# Reshaping a nanobody against a DUF4279 protein

A cysteine on a beta strand, with acidic and aromatic side chains for neighbours, marks this site on a DUF4279 domain-containing protein from the Terrabacteria group.

Target: MSYEIDICCHVSGNDFSPNKAEKLIELKFENKIEVGDLILIGKFKDTLSIIGSASLSPFSNQDKFSDDYLINFIELLSENIDILKSCGVQNFDLSLGIFYKDQCNFSFSSQIIKLLNQTGLTLNISCFQIEN

Starting nanobody: QVQLVESGGGLVQAGGSLRLSCAASGSIFDLRRVGWYRQAPGKQRELVATILNNGGTNYADSVKGRFTISRDNAKNTVYLQMNSLKPEDTAVYYCRHRLNFLGEWLFYWGQGTQVTVSS

Predicted structure:
């Protein structure tokens, strides 16, 4: 039995421009949306965005859940929260996706819980049962 | 809408090479995670290779050293270079794209391209 995981942090703000922010800091954003952009996919399709937004994802190329995978990414976010806020980010959505066929079991160590508490980040978990 | 279209399959002799392409519509967003999967007749679909938006790659042991996954973000296209092909590589090859967009996890599969390796 196998499952896949993925994690990203969606960042957004009324005065956030991901393209402008990339010129000022060393972070590389994915799925960048500027204020006024037409949303082309997903549940907000065909609406104009009233906020700037982008995603950050871990550097690691891991397919399996591990404490190091989560810790390393949360630490990266922690190191950059203040500079991202200075660029206009008002909201952080740390999202963990779990993609499984039958059943998966995982746990969060006390270290992960402590780190989330220290950063103030909420970990959002989405579980998807997928077929082959 | 986002659509994935595989191409580049075909019939090839053992020891030969093929290059598969997976093109995605929707060039205004970064592909988060793209994978090549294959399914031989009577077998379950198996992961062959993955590539992340940051260039990180992973390969199944059975293809390591023979297959290379790569991406061209400007064309929203992912490639699988398959060298030193063996008859056991015969399968339908599918690409799969997964991303989180505005808080929503999205999945896309291609329709598949046939690769046949004759001995």
């Amino acid at each position: 039995m196998s499952y896949e995981i993925d994690i990203c942090c969606h960042v957004s703000g009324n005065d956030f421009s991901p393209n402008k922010a990339e010129k000022l800091i060393e972070l590389k954003f994915e799925n960048k949306i500027e204020v006024g952009d037409l949303i082309l996919i997903g549940k907000f399709k065909d609406t104009l965005s009233i906020i700037g937004s982008a995603s950050l994802s871990p550097f690691s190329n891991q397919d399996k859940f591990s404490d190091d995978y989560l810790i390393n990414f949360i630490e990266l976010l922690s190191e950059n929260i203040d500079i991202l806020k200075s660029c206009g980010v008002q909201n952080f959505d740390l999202s963990l996706g779990i993609f499984y066929k039958d059943q998966c079991n995982f746990s969060f160590s006390s270290q992960i819980i402590k780190l989330l508490n220290q950063t103030g980040l909420t970990l959002n978990i989405s579980c998807f049962q997928i077929e082959n | 809408q986002v659509q994935l279209v595989e191409s580049g399959g075909g019939l090839v002799q053992a020891g030969g090479s093929l290059r598969l392409s997976c093109a995605a519509s929707g060039s205004i967003f970064d592909l988060r995670r793209v994978g090549w999967y294959r399914q031989a007749p009577g077998k379950q679909r198996e992961l062959v290779a993955t590539i992340l938006n940051n260039g990180g790659t992973n390969y199944a042991d059975s293809v390591k050293g023979r297959f290379t996954i790569s991406r061209d973000n400007a064309k929203n296209t992912v490639y699988l270079q398959m060298n030193s092909l063996k008859p056991e590589d015969t399968a339908v090859y599918y690409c799969r794209h997964r991303l989180n967009f505005l808080g929503e996890w999205l999945f896309y599969w291609g329709q598949g391209t046939q690769v046949t390796v004759s001995s």

Every structure and binding outcome here is computed by a model rather than measured. Numbering runs sequentially along each chain, with no antibody scheme. Each round swaps binder residues in the template, the best design so far.

## Round 1: Asn100Tyr

Asn100, in the binder's CDR3 loop, touches target Cys8. True or false: Asn100Tyr would cost some binding.

Prediction: False; binding improves, and this becomes the template. Tyr100 covers target Cys8, His10, Asp93 and Ser95 and hydrogen-bonds to Asp93. The ring probably fills a surface that asparagine cannot span.

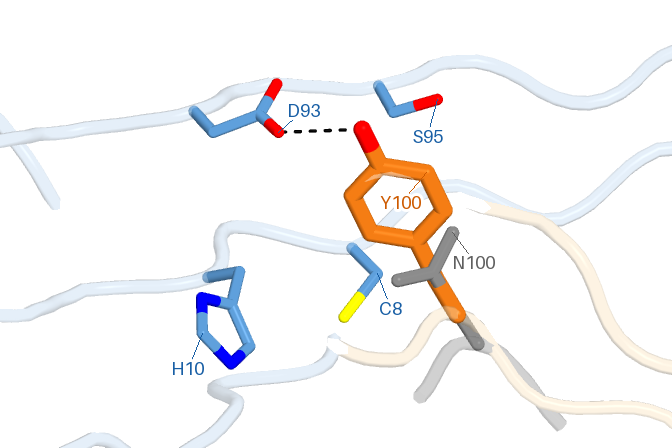
Asn100Tyr, old side chain gray and new orange, with target Cys8, His10, Asp93 and Ser95 in blue. Throughout, dashed lines are the polar contacts of just the one model drawn; the description keeps to bonds found in a majority of the models.

## Round 2: Asn54Tyr/Tyr100Ser/Leu106Arg

Asn54 in CDR2 meets target Phe59 and Ser60; in CDR3, Tyr100 covers the Cys8 patch and Leu106 meets target Ile41 and Gly42. Does Asn54Tyr/Tyr100Ser/Leu106Arg push affinity up or down?

Prediction: Down; the template stays. Tyr54 reaches target Lys28, Arg106 keeps Ile41, and Ser100 gives up His10, Asp93 and Ser95. Losing the ring at 100 is a plausible cause, though not isolated.

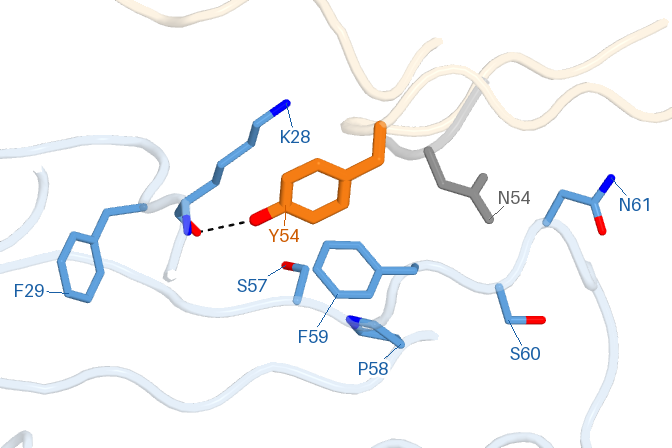
Asn54Tyr with target Lys28, Pro58, Phe59 and Ser60.

## Round 3: Phe29Tyr/Leu52Phe

Phe29 in CDR1 rests on target Ile41, and Leu52 in CDR2 on target Asn61. How would you describe the impact of Phe29Tyr/Leu52Phe on binding?

Prediction: Positive, most likely; both swaps carry forward. Tyr29 adds target Ile33 and Leu40, hydrogen-bonding to the latter's backbone, while Phe52 extends to Gln62 and Asp63. Either wider footprint could explain the gain.

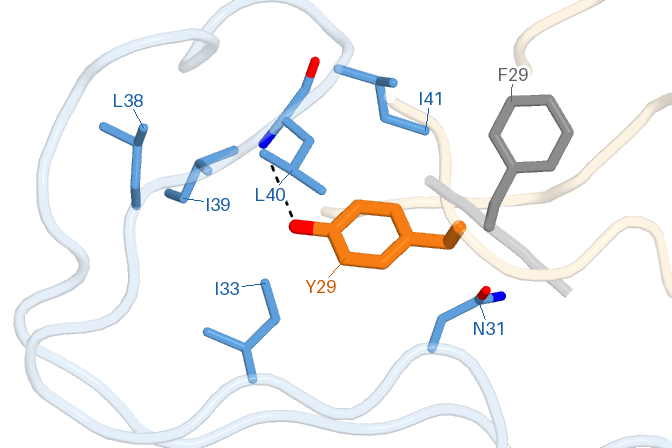
Phe29Tyr with target Ile33, Leu40 and Ile41.

## Round 4: Gly56Phe

Gly56 in CDR2 only grazes target Asn61. True or false: Gly56Phe would weaken binding.

Prediction: True, binding weakens, so glycine stays. Phe56 meets target Ser60, but the salt bridge from binder Arg33 to Asp63 and the hydrogen bond from binder Asn54 to Asn61 disappear. The loop may need glycine's small size or flexibility.

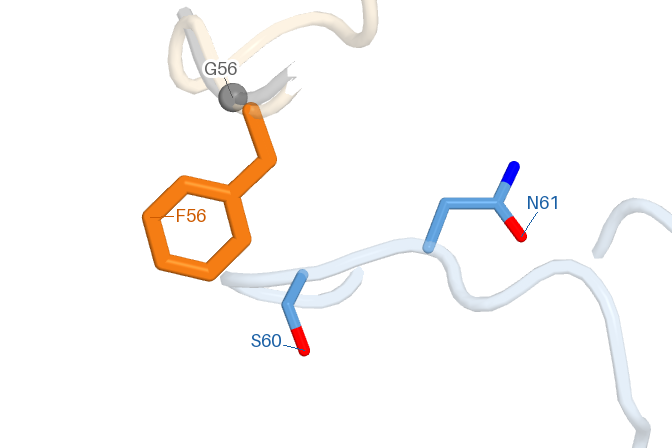
Gly56Phe with target Ser60 and Asn61.

## Round 5: Asn53Leu/Leu102Val

Asn53 in CDR2 hydrogen-bonds to target Glu30, and Leu102 in CDR3 lies against target His10, Ile39 and Phe44. Which way would you expect Asn53Leu/Leu102Val to move affinity?

Prediction: Down, and neither swap is kept. Leu53 touches target Glu30 without a hydrogen bond, and the shorter Val102 retains only Phe44. Both losses could contribute.

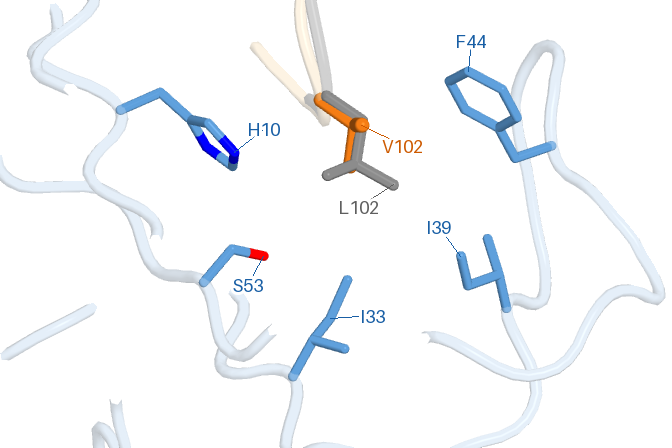
Leu102Val with target His10, Ile39 and Phe44.

## Round 6: Arg33Gly/Arg96Asn

Arg33 in CDR1 forms salt bridges with target Asp6 and Asp63, as Arg96 in CDR3 does with target Glu4. What is the impact of Arg33Gly/Arg96Asn on binding?

Prediction: Probably negative; the template stands. Neither replacement holds a steady contact, and the binder shifts position. Removing two positive charges from an acidic surface is the likely cost.

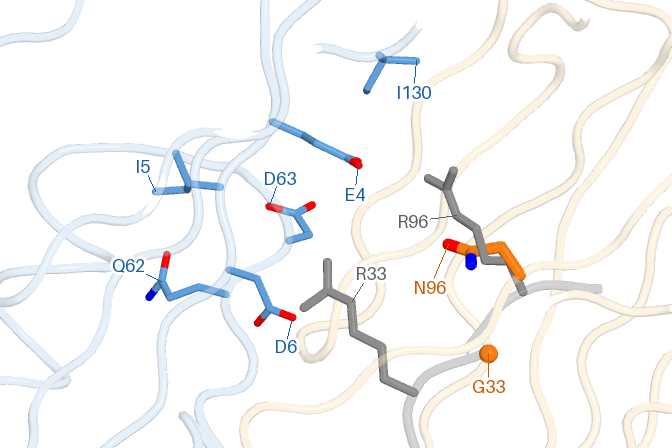
Arg33Gly/Arg96Asn with target Glu4, Asp6 and Asp63.

## Round 7: Phe52Ser/Thr57Gln

In CDR2, Phe52 spans target Asn61, Gln62 and Asp63, while Thr57 brushes Asn61. True or false: Phe52Ser/Thr57Gln would sacrifice some binding.

Prediction: True, so the pair is dropped. Ser52 scarcely reaches target Asp63, and Gln57 remains peripheral. Lost packing at 52 seems the likelier cause.

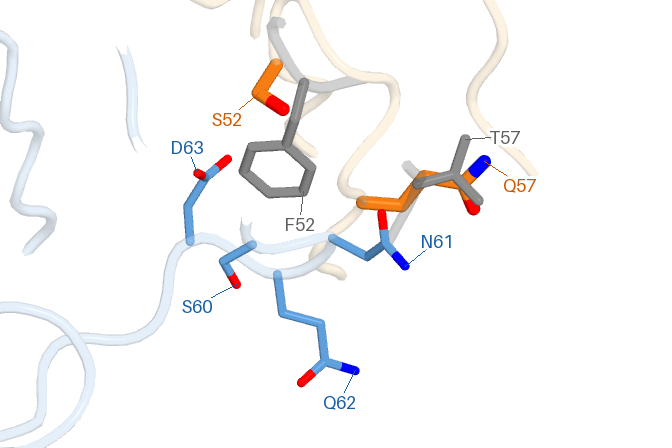
Phe52Ser/Thr57Gln with target Asn61, Gln62 and Asp63.

## Round 8: Phe52Ile/Tyr100Phe

Phe52 lies along that same target loop, and Tyr100 hydrogen-bonds to target Asp93. In your opinion, does Phe52Ile/Tyr100Phe raise or lower affinity?

Prediction: Neither, it seems; the template is unchanged. Ile52 keeps only target Asn61. Phe100 loses the bond to Asp93 but covers the same four target residues, suggesting that the ring matters more than its hydroxyl.

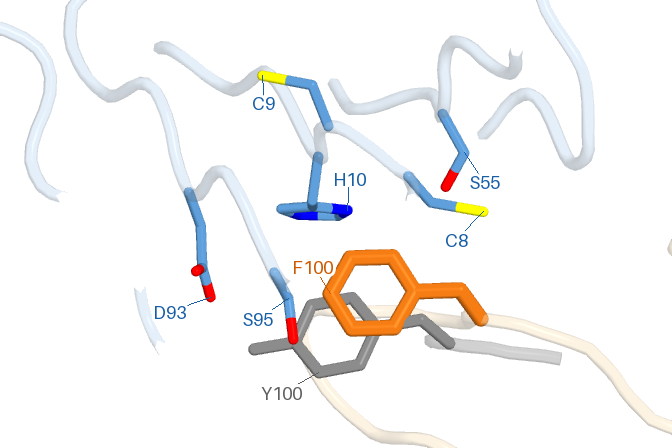
Tyr100Phe with target Cys8, His10, Asp93 and Ser95.

## Round 9: Asn53Thr/Glu104Gly

Asn53 contacts target Glu30 and Ser57, and Glu104 in CDR3 hydrogen-bonds to the backbone of target Lys43. How would Asn53Thr/Glu104Gly affect binding?

Prediction: Negatively, most likely; both are discarded. Thr53 preserves asparagine's contacts, whereas Gly104 has no lasting partner and binder Leu102 loses target Phe44. This points toward position 104, where glycine may loosen the loop.

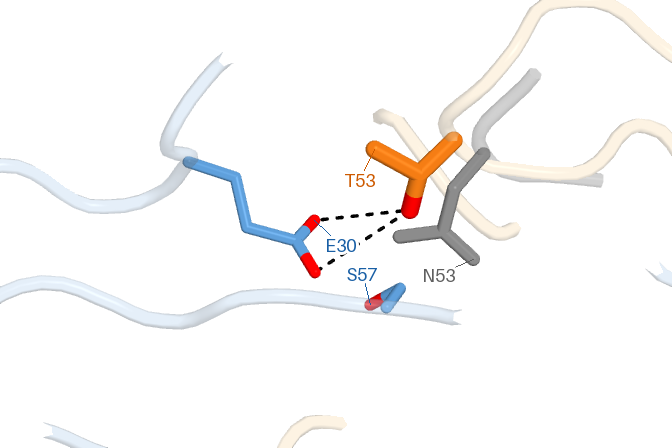
Asn53Thr with target Glu30 and Ser57.

## Round 10: Gly103His

Gly103 in CDR3 hardly reaches target Asp93. True or false: Gly103His would cost some binding.

Prediction: False; binding is about the same, and the template keeps glycine. His103 rests against target Asp93 and hydrogen-bonds to it. There appears to be room here, but the bond may only repay the cost of displacing water.

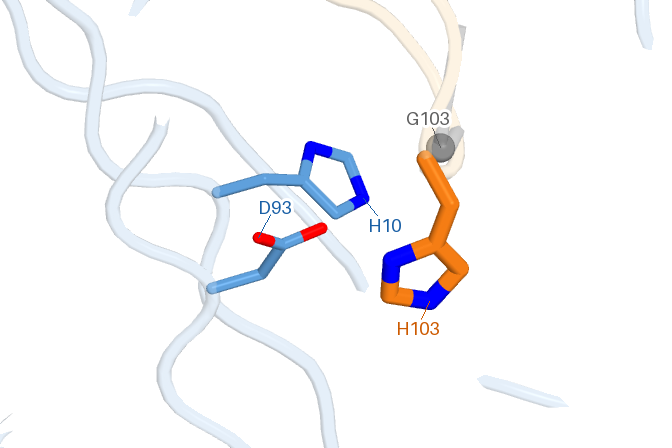
Gly103His with target His10 and Asp93.

## Round 11: Arg33Thr/Asn53Ser/Arg98Thr

Arg33 pairs with target Asp6 and Asp63, Asn53 with target Glu30, and CDR3's Arg98 with target Glu4 and Asp6. Does Arg33Thr/Asn53Ser/Arg98Thr send affinity up or down?

Prediction: Down; the template holds. Ser53 still bonds to target Glu30, but both threonines make only glancing contact. The lost salt bridges probably matter, though the two arginines' shares cannot be separated.

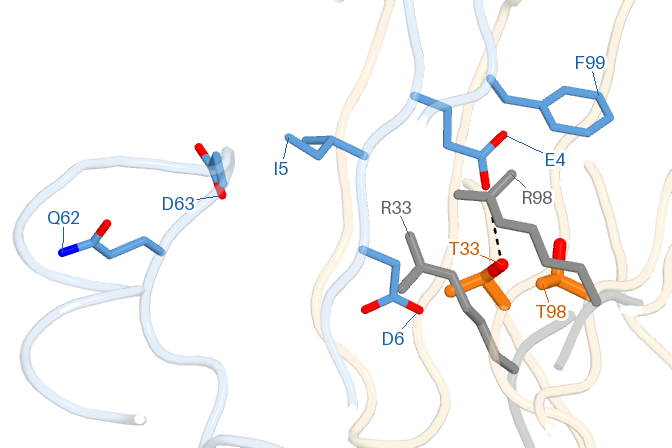
Arg33Thr/Arg98Thr with target Glu4, Asp6, Asp63 and Phe99.

## Round 12: Arg33Glu/Phe52Leu/Tyr100Ser

Arg33 engages the target's aspartates, Phe52 its Asn61 loop, and Tyr100 its Cys8 patch. How would you rate the effect of Arg33Glu/Phe52Leu/Tyr100Ser on binding?

Prediction: Most likely negative, so nothing carries forward. Glu33 sits near the like charge of target Glu4, Leu52 loses steady contact, and Ser100 trades packing for hydrogen bonds to His10 and Asn31. Repulsion and reduced coverage are both plausible causes.

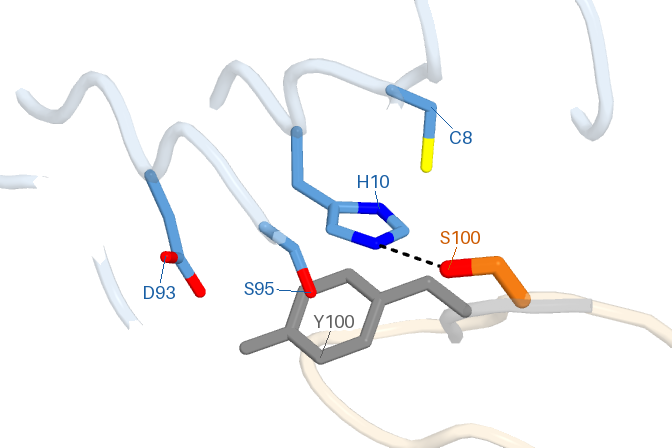
Tyr100Ser with target Cys8, His10, Asp93 and Ser95.

## Round 13: Tyr29Ile/Phe107Trp/Tyr108Met

Tyr29 touches target Ile33, Leu40 and Ile41; in CDR3, Phe107 meets target Phe99 and Phe128, and Tyr108 skims Ile41. True or false: Tyr29Ile/Phe107Trp/Tyr108Met would reduce binding.

Prediction: False; binding is retained, and the template stays. Ile29 keeps only target Ile41, Trp107 meets both phenylalanines, and Met108 has no steady partner. These positions may be tolerant, or their effects may cancel.

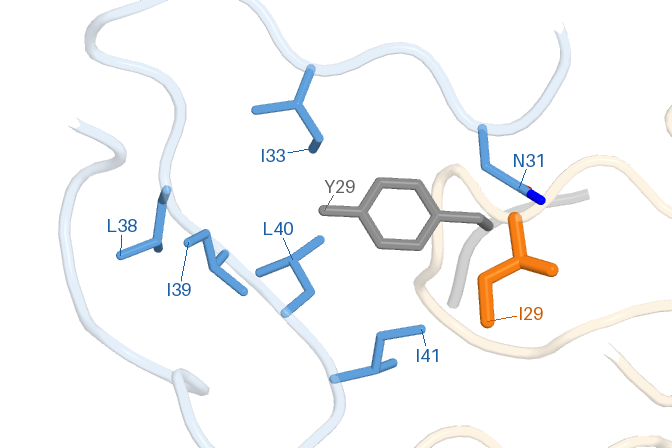
Tyr29Ile with target Ile33, Leu40 and Ile41.

## Round 14: Asn54Leu/Trp105Gln

Asn54 hydrogen-bonds to target Asn61. Trp105 in CDR3 lies across target Asp6, Gly97, Phe99 and Phe128 and bonds to Ser95. Which direction does affinity take with Asn54Leu/Trp105Gln?

Prediction: Sharply down; the pair is rejected. Leu54 finds target Pro58, Phe59 and Tyr69, but Gln105 retains only Phe128, and the binder moves. Tryptophan probably acts as an anchor, its broad ring filling the space over target Gly97, although Leu54 may share the blame.

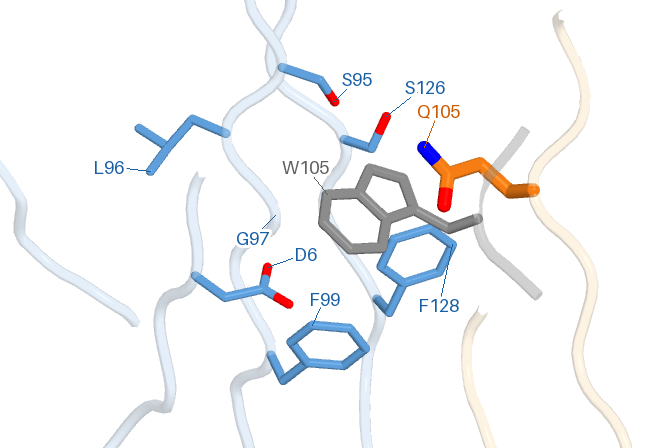
Trp105Gln with target Asp6, Ser95, Gly97, Phe99 and Phe128.

## Round 15: Asp30Thr/Arg98Thr/Gly103Leu

Asp30 in CDR1 grazes target Asn31, Arg98 bridges target Glu4 and Asp6, and Gly103 brushes target Asp93. What impact would Asp30Thr/Arg98Thr/Gly103Leu have on binding?

Prediction: Positive, most likely, giving a new template. The binder resettles: Thr30 touches target Glu30 and hydrogen-bonds to Asn31, Thr98 meets Phe99, and Leu103 covers His10 and Asp93. Binder Arg32 also gains a salt bridge to target Glu30. Added packing and one less acid may outweigh the lost Arg98 bridges. Since Arg98Thr also appears in round 11, its own effect is unresolved.

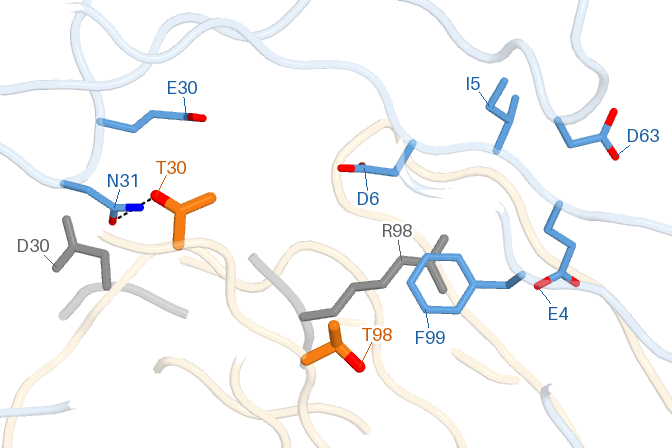
Asp30Thr/Arg98Thr with target Glu4, Asp6, Glu30, Asn31 and Phe99.

## Round 16: Phe52Leu/Phe101Ile

Phe52 now faces target Glu4, Asp6 and Phe99, while Phe101 in CDR3 touches target Ile33 and Ile41. True or false: Phe52Leu/Phe101Ile would cost some binding.

Prediction: False; binding improves, and both swaps are kept. Leu52 touches only target Glu4, and Ile101 meets Asn31 and Ile41. Binder Tyr29 regains target Leu40, and Tyr100 bonds to target Ser95. Smaller side chains may let neighbours settle, but the contacts do not clearly explain the gain.

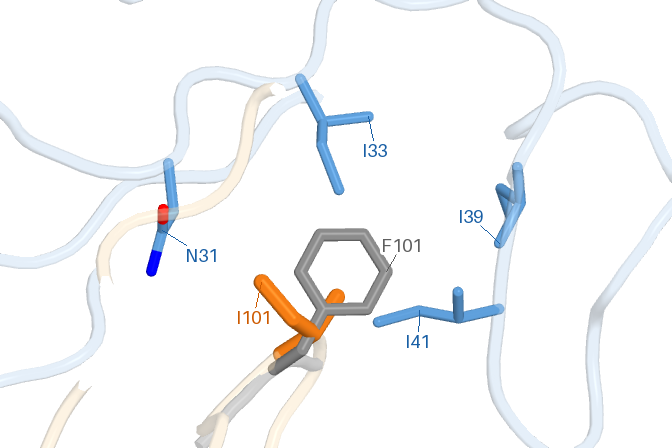
Phe101Ile with target Asn31, Ile33, Ile39 and Ile41.

## What this target wants

The best design comes from round 16 and is predicted to bind far better than the start, with a confidently modelled interface. It carries Phe29Tyr/Asp30Thr/Arg98Thr/Asn100Tyr/Phe101Ile/Gly103Leu, position 52 having returned to leucine.

Final nanobody: QVQLVESGGGLVQAGGSLRLSCAASGSIYTLRRVGWYRQAPGKQRELVATILNNGGTNYADSVKGRFTISRDNAKNTVYLQMNSLKPEDTAVYYCRHTLYILLEWLFYWGQGTQVTVSS

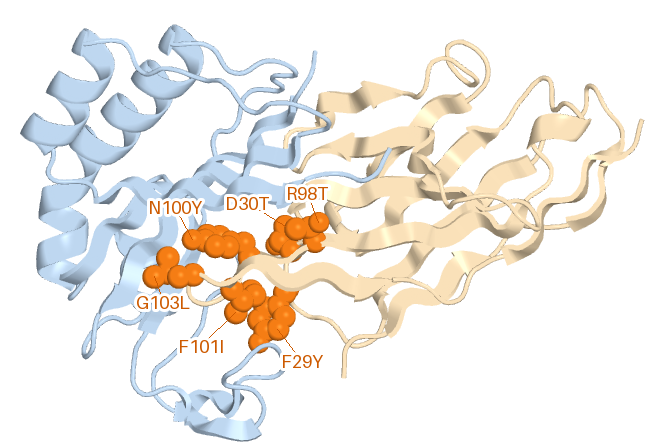
The final complex, target pale blue and binder pale orange, with side chains that differ from the start as orange spheres.

The predictions favor a CDR3 that lays aromatic rings across the target's strands: tryptophan at 105 and an aromatic at 107 against target Phe99 and Phe128, and tyrosine or phenylalanine at 100 over Cys8. Only Asn100Tyr is shown to improve predicted binding on its own. Aliphatic side chains at binder positions 101 to 103, with Tyr29, extend the coverage to target His10, Ile33, Ile39 and Ile41.

Facing the target's acids, the predictions favor binder Arg32 and Arg33 and a neutral hydrogen-bonding residue at 30, while Arg98 can be spared in some settings. Position 52 accepts leucine, isoleucine or phenylalanine. They disfavor phenylalanine at 56 and, on evidence from combined swaps, serine at 52 or 100, glycine at 104, and the loss of Arg33 or, most of all, Trp105.